# Minibinder edits against a GNAT family acetyltransferase

The target was a GNAT family acetyltransferase from Pseudomonadota.

Target sequence: MMQPAAITLRKARRIDAQTVFDLRNRAILHGCRHDYTAEQLQLWTSGTLSETFENTVTHHFHLAESAGRIVATGMINFHTGMIDAVFVDPEAMGQGVGKRMMQHLEMLARAAGLVEIRLDASLNAAPFYRSLGFSGDEVSLYYSPRGFSLACIPMVKFIG

Starting binder sequence: LKFLEIFTKEERQAAYDVLLEFFKNNKGLADLSESELNKALEEKRQEIIDLIKNYKGEKYSEEKIEKLADAVVRLVKEYWARAYRGG

A model of the two together, with the target as the first chain:
């Protein structure tokens, strides 16, 4: 039986921004490939690391590490209860990292006194979130300032 | 979005269709800072109004056009902010 590496959670630092950006793009290109067109994926992962993204990572992202490597990201807006930017490195899939990140964000939400958390799931990720107790099955659209839209499924979990 | 609740379903669809067209015409918005975005939206409000006026031949009142333009501006800011969270 293989012994899994420990998964630890921490806040992101500015020095992590490029690694997080690259991980986001890998996760999108691999994990979403069966539910979105190649053109949609290319548009979704276009662009370069911006100062605004660096600031968002620095101030709001949480990271999961395994064996000294960043393997997942996630964030939660404590004013709205919105979870966002949940990405798992494709090379770390199957190790429970995504579940561990979501458990961490839910714990933070409960500690902040939130009674619900929400997210807009990519089509491929909706079953994962359902397995964690999120509800939602209506397809909606995310609109990108890069001039395209993507199907998503808004979901909610009551934690109060 | 709660600010859209004053609109009919058709009006909300119009706002989203205008939003997408506006983004297609202005792909550089994604790279702006918040202050630069706010300035750009002030300068481009007439473009948004024109898109609303030309939407599928609909004949909106002047008051409705202004309310829809305000809504589209708010939607631009919302989706700009979401883009920096990984969308």

All structures and binding effects described here were predicted by computation, and none was measured in an experiment.

1. K27Y, in the binder's second helix, lowered predicted affinity relative to the starting design, which remained the running best. Lys27 had rested against target Arg146, whereas the tyrosine only grazed that residue and Pro145. A flexible lysine chain probably followed this target loop more closely than a rigid ring could.

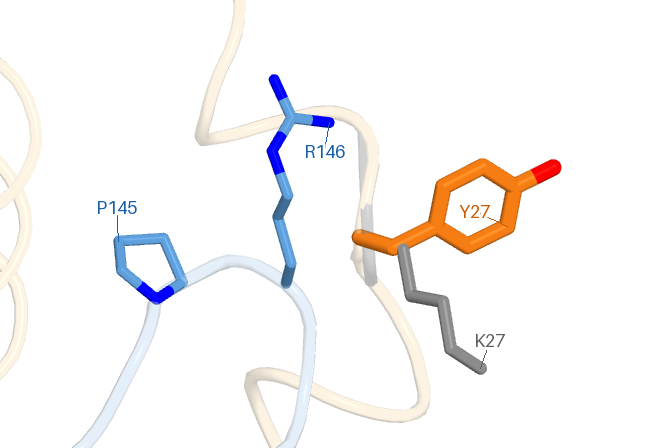
K27Y beside target Pro145 and Arg146, with the old side chain in gray, the new one in orange and target residues in blue. These views use one predicted model apiece and draw its polar contacts as dashes; the text goes by what most predictions agree on, which may be fewer bonds.

2. F23W, in the binder's first helix, sent computed binding sharply down. Phe23 had lain across target Tyr143, Ser144 and Pro145. The mutant could not be placed on the target reliably, so its contacts were unknown, although the larger indole may have been too bulky for the site.

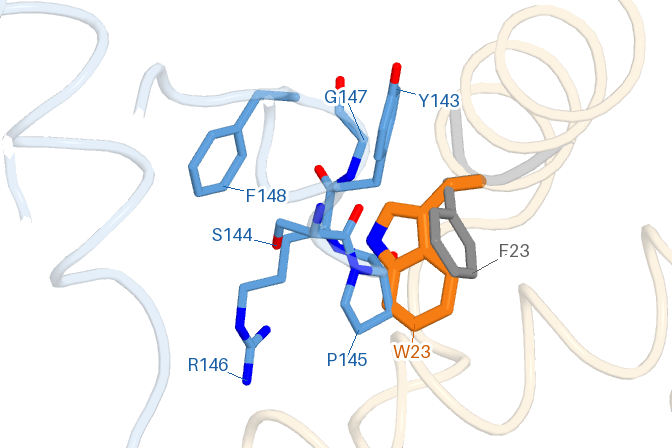
F23W overlaid on the earlier design's pose, with target residues Tyr143 through Phe148.

3. A30K, in the second helix, scored far below the running best. Binder Ala30 had sat against target Pro145 and Arg146, and no dependable binding arrangement emerged with lysine there. Extra length, or a positive charge close to the arginine, could have been responsible.

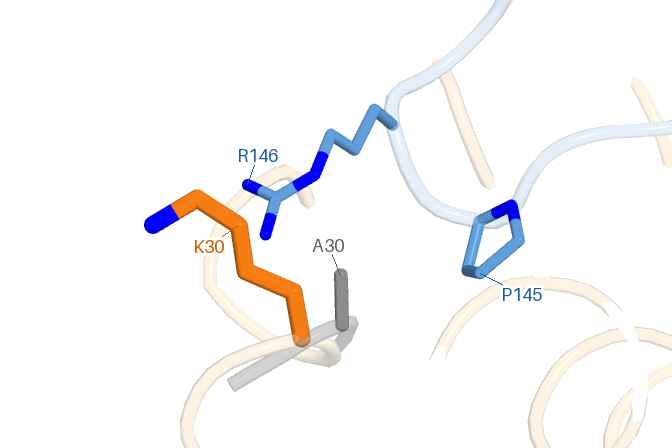
A30K superimposed on the earlier design's pose, next to target Pro145 and Arg146.

4. With Y79R, in the fourth helix, the modelled interaction got much weaker. Binder Tyr79 had packed against target Tyr142 and Tyr143, while the arginine met Pro145 instead. Binder Arg82 gained a salt bridge to target Asp84, but binder Lys27 and Trp80 parted from target Arg146 and Thr52, respectively. The added charge pair apparently could not make up for the lost packing.

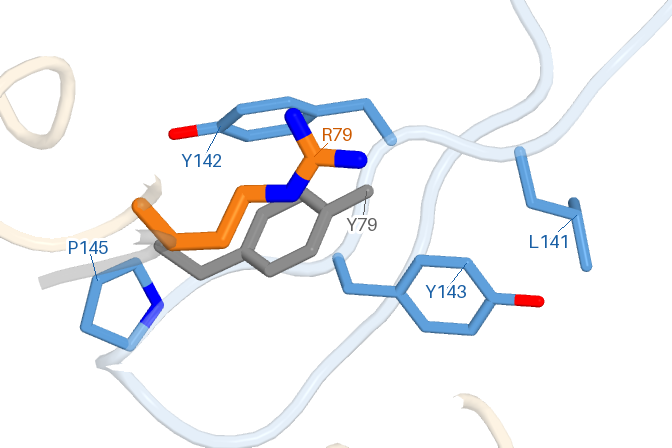
Y79R among target Leu141, Tyr142, Tyr143 and Pro145.

5. Predicted affinity was lower for K27D. Like the lysine before it, the aspartate touched target Arg146, but it formed no salt bridge despite the opposite charges. Together with the tyrosine result, this suggested that the long aliphatic stem of lysine was the useful feature here.

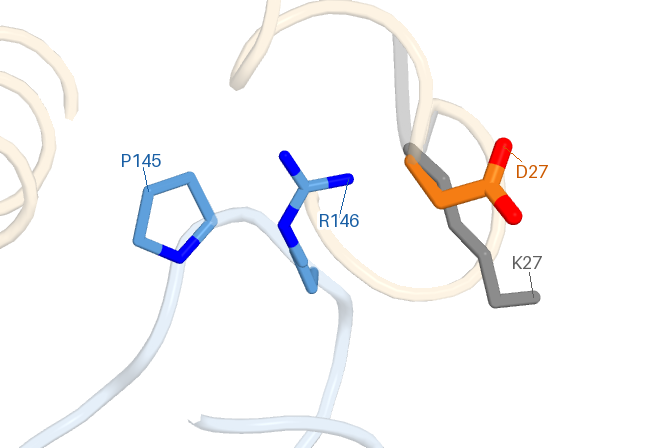
K27D alongside target Pro145 and Arg146.

6. R82Q, in the binder's C-terminal loop, brought a large drop in computed binding. Arg82 had formed a salt bridge with target Asp120 and leaned on Tyr142. The mutant docked differently, with its glutamine against target Leu108. A neutral amide cannot form a salt bridge, so the positive charge had probably helped to locate the binder.

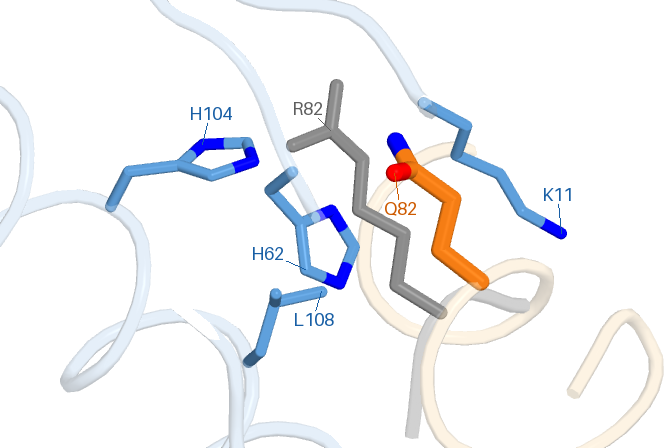
R82Q with the old binder overlaid on the new pose, near target Lys11, His62, His104 and Leu108.

7. L19M, in the first helix, scored far below the running best. Both side chains contacted target Tyr143, and the differences lay elsewhere. Binder Leu20 picked up target Gly147, but binder Phe23 lost target Tyr143 and binder Lys27 lost target Arg146. The branched leucine may have supported the surrounding packing better than the more flexible methionine.

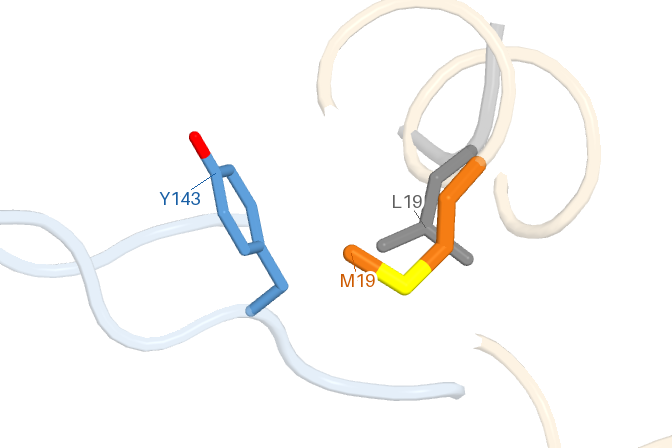
L19M next to target Tyr143.

8. F23M made the modelled interaction weaker. Methionine kept the phenylalanine's contacts with target Tyr143, Ser144 and Pro145, but the binder shifted. Its Ala83 traded target Pro145 for a backbone hydrogen bond with target Asp84, and its Tyr84 moved from target Thr52 and Phe53 to Trp44 and Tyr142. The cost may have come from this rearrangement, though the contacts gave no clear cause.

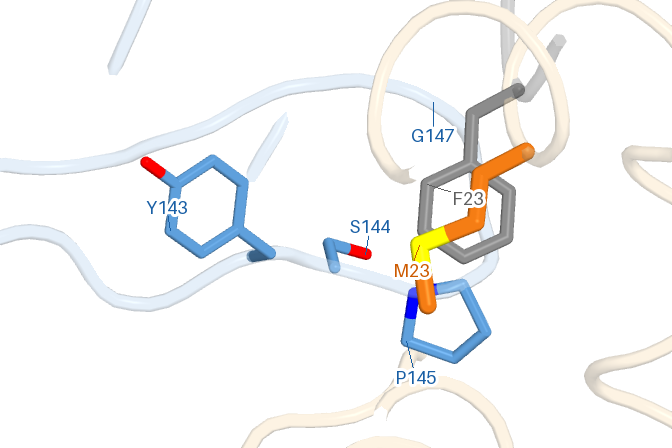
F23M with target Tyr143, Ser144, Pro145 and Gly147.

9. Predicted affinity was much lower with A30F. The ring retained alanine's contact with target Arg146 but not with Pro145, and the arginine lost both its packing with binder Lys27 and its salt bridge with binder Asp31. Since lysine had also fared badly here, limited room seemed the likeliest explanation.

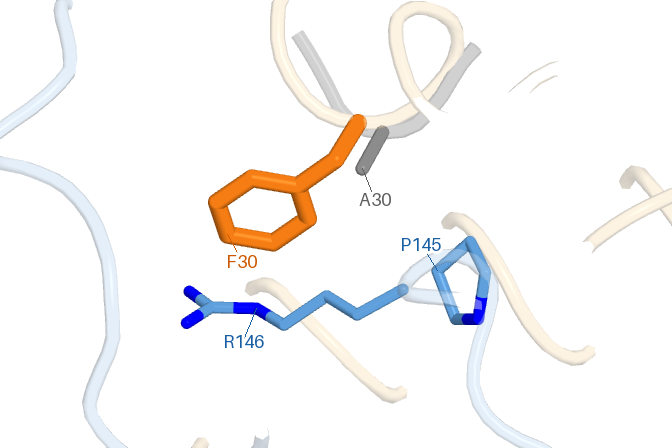
A30F beside target Pro145 and Arg146.

10. W80N, in the fourth helix, left computed binding about level and was not carried forward. Binder Trp80 had touched target Thr52, and after a shift in pose the asparagine touched target Pro145. Either the large ring had contributed little, or the new arrangement compensated for its removal.

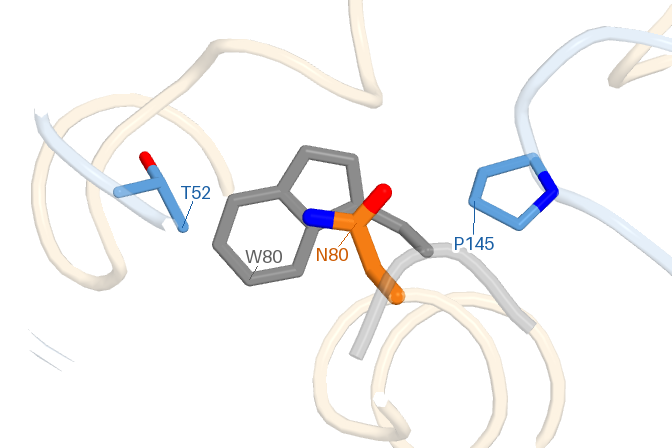
W80N with target Thr52 and Pro145.

11. Y16H, in the first helix, scored above the starting design and became the running best. Histidine lay against target Tyr143, as tyrosine had. Backbone hydrogen bonds now linked binder Asp31 and Leu32 with target Thr52, and binder Arg82 with target Tyr142, while binder Trp80 left Thr52. The smaller ring may have preserved the local packing while letting other parts of the binder settle more favorably.

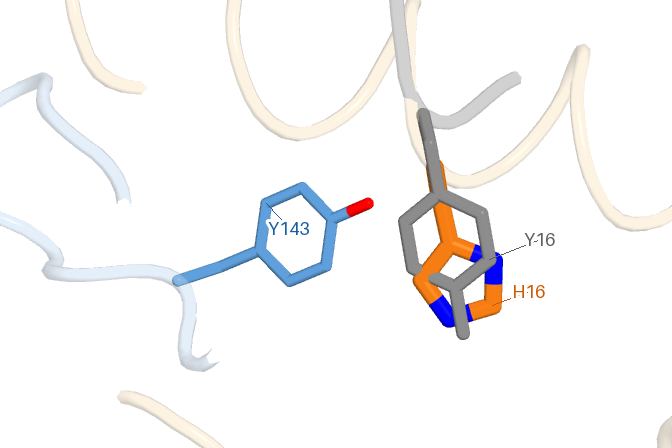
Y16H next to target Tyr143.

12. Computed binding went down when L20K was added to the running best. In the first helix, binder Leu20 had reached target Tyr143 and Phe148, whereas lysine reached only Tyr143. This aromatic patch probably suited a branched hydrophobic side chain better than one with a charged tip.

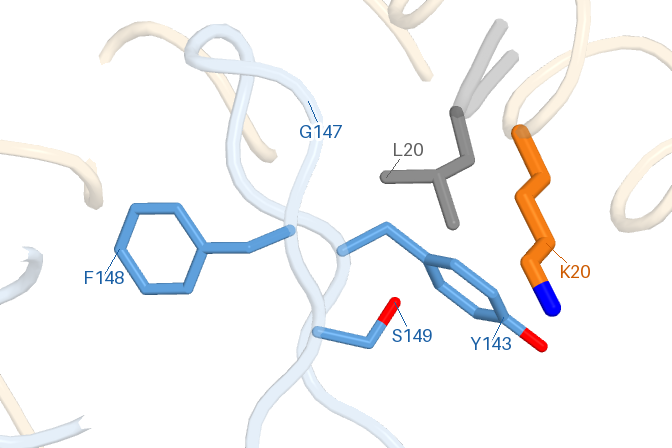
L20K among target Tyr143, Gly147, Phe148 and Ser149.

13. F23A scored roughly even with the running best and was not kept. Alanine held on to target Pro145 but gave up Tyr143 and Ser144, and the pose shifted. Binder Asp31 met target Ser50, and binder Tyr79 and Ala83 gained backbone hydrogen bonds with target Tyr142 and Asp84, respectively. Meanwhile, binder Lys27 left target Arg146, binder Tyr84 left target Phe53, and binder Arg82 lost its hydrogen bond with target Tyr142. Gains and losses seemed to cancel, so the ring was dispensable in this background.

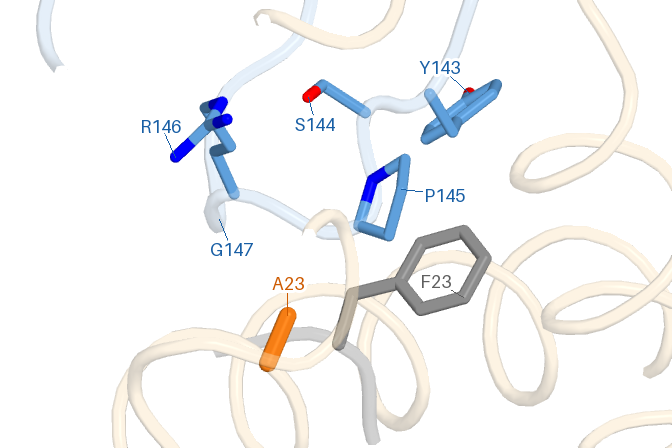
F23A with target residues Tyr143 through Gly147.

14. Predicted affinity was essentially unchanged by R85H, in the C-terminal loop, so the arginine stayed. In the running best, Arg85 had a backbone hydrogen bond with target Trp44. Histidine instead lay against target Thr56, Met75 and Asp84, and binder Arg82 lost its hydrogen bond with target Tyr142. The new packing may have roughly offset the lost polar contacts.

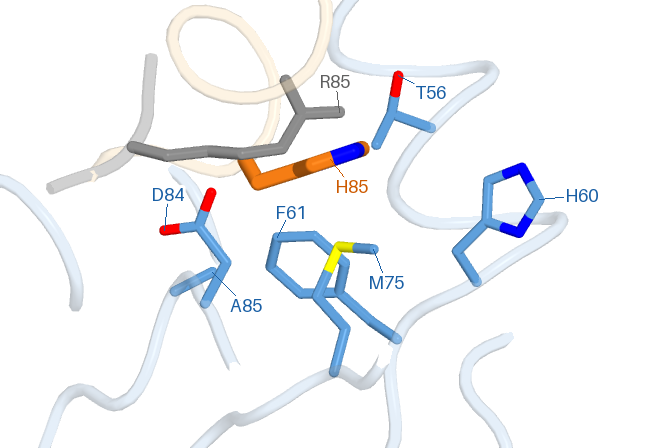
R85H near target Thr56, His60, Phe61, Met75, Asp84 and Ala85.

15. F23W, this time in the design carrying Y16H, made the modelled interaction much weaker. Tryptophan kept target Ser144 and Pro145 but lost Tyr143, as did binder Leu20, and binder Lys27 and Ala30 came away from target Arg146. Binder Trp80 regained target Thr52, and binder Arg85 and Gly87 formed backbone hydrogen bonds with target Ala85 and Tyr142, respectively, but these did not compensate. The indole probably pried the first two helices away from the target, consistent with the earlier F23W mutant.

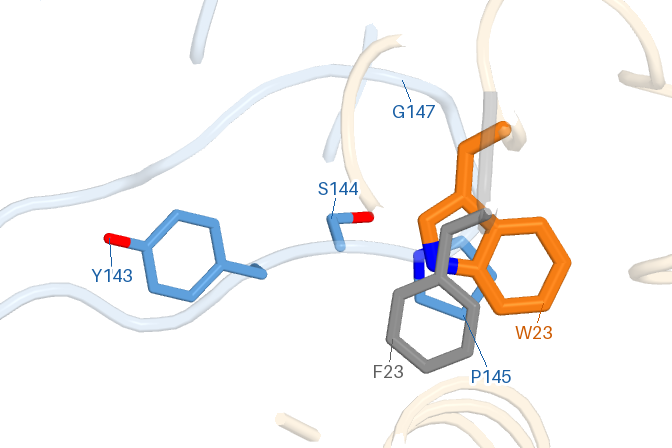
F23W beside target Tyr143, Ser144, Pro145 and Gly147.

16. G87K, at the binder's C-terminus, lowered predicted affinity. Glycine had made a backbone hydrogen bond with target Tyr129. Lysine made one with target Arg24, formed a salt bridge with target Asp84 and touched Tyr142, while binder Gly86 also bonded to target Arg24. However, the hydrogen bonds that binder Asp31, Leu32 and Arg82 had acquired with Y16H all disappeared, which plausibly outweighed the local gains.

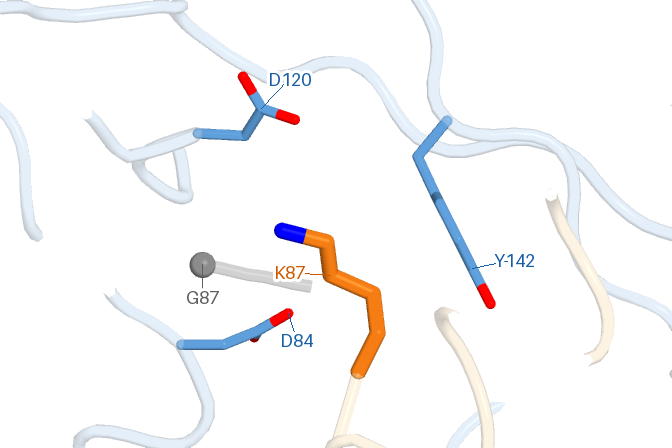
G87K with the old binder superimposed on the new pose, showing target Asp84, Asp120 and Tyr142.

17. With Y84W, in the C-terminal loop, computed binding went up, and the mutant became the running best. Binder Tyr84 had rested on target Phe53 and made a backbone hydrogen bond with target Arg24. In a shifted pose, tryptophan kept that bond, added one with target Trp44, and nestled among target Trp44, Asp120, Ala121, Ser122, Tyr142, Leu150 and Cys152. Binder Tyr79 gained a backbone hydrogen bond with target Tyr142, and binder Trp80 and Arg82 packed against target Thr52 and Asp120, respectively. The broad indole probably filled this partly hydrophobic pocket well enough to outweigh backbone hydrogen bonds lost at binder Asp31, Arg82 and Arg85.

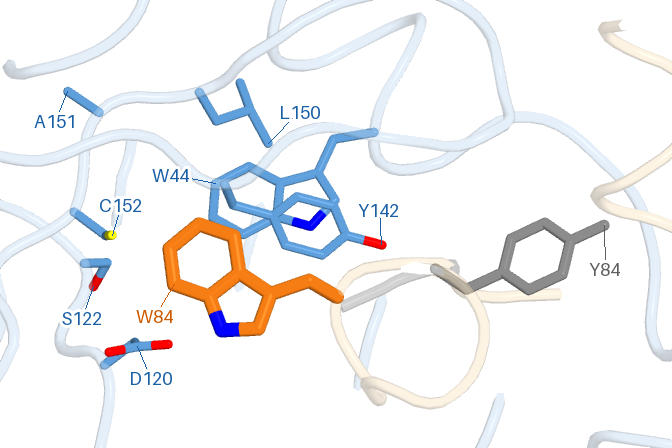
Y84W with the old binder overlaid on the new pose, among target Trp44, Asp120, Ser122, Tyr142, Leu150, Ala151 and Cys152.

The best design overall was Y16H+Y84W. Its predicted affinity was far higher than that of the starting design, and its interface was modelled with confidence.

Final binder sequence: LKFLEIFTKEERQAAHDVLLEFFKNNKGLADLSESELNKALEEKRQEIIDLIKNYKGEKYSEEKIEKLADAVVRLVKEYWARAWRGG

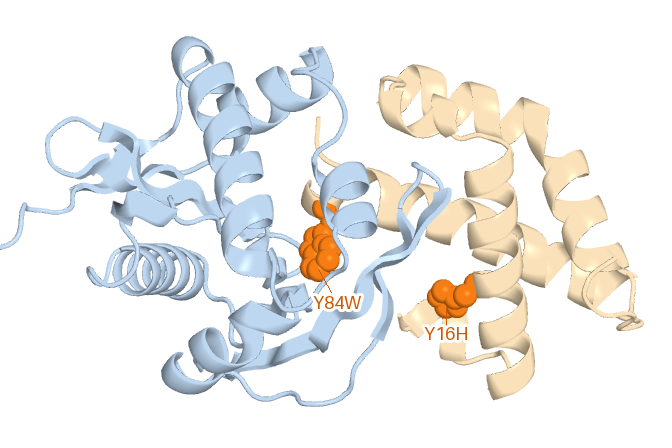
The whole final complex, with the target in pale blue, the binder in pale orange and the Y16H+Y84W side chains as orange spheres.

The predictions favored a binder that covered the target from Tyr142 to Phe148 with closely fitting side chains. Around target Tyr143, that meant a compact ring at binder position 16, leucines at 19 and 20, and tyrosine at 79. Binder position 23 accepted phenylalanine or, alongside His16, alanine. Around target Arg146, the preferred binder residues were a flexible Lys27, a small Ala30 and the salt-bridging Asp31, which was never itself edited. In the binder's C-terminal loop, the predictions favored a positive Arg82 facing target Asp84 and Asp120, and a large aromatic Trp84 in the pocket lined by target Trp44, Tyr142 and Leu150. Binder positions 80 and 85 each tolerated the one substitution tried.

The changes to avoid in the binder, by the same predictions, were extra bulk at 23 or 30, methionine at 19 or 23, a positive charge at 20 or 79, tyrosine or aspartate at 27, and loss of the charge at 82. Lysine at 87 was also disfavored, since its new salt bridge came with the loss of hydrogen bonds elsewhere in the interface.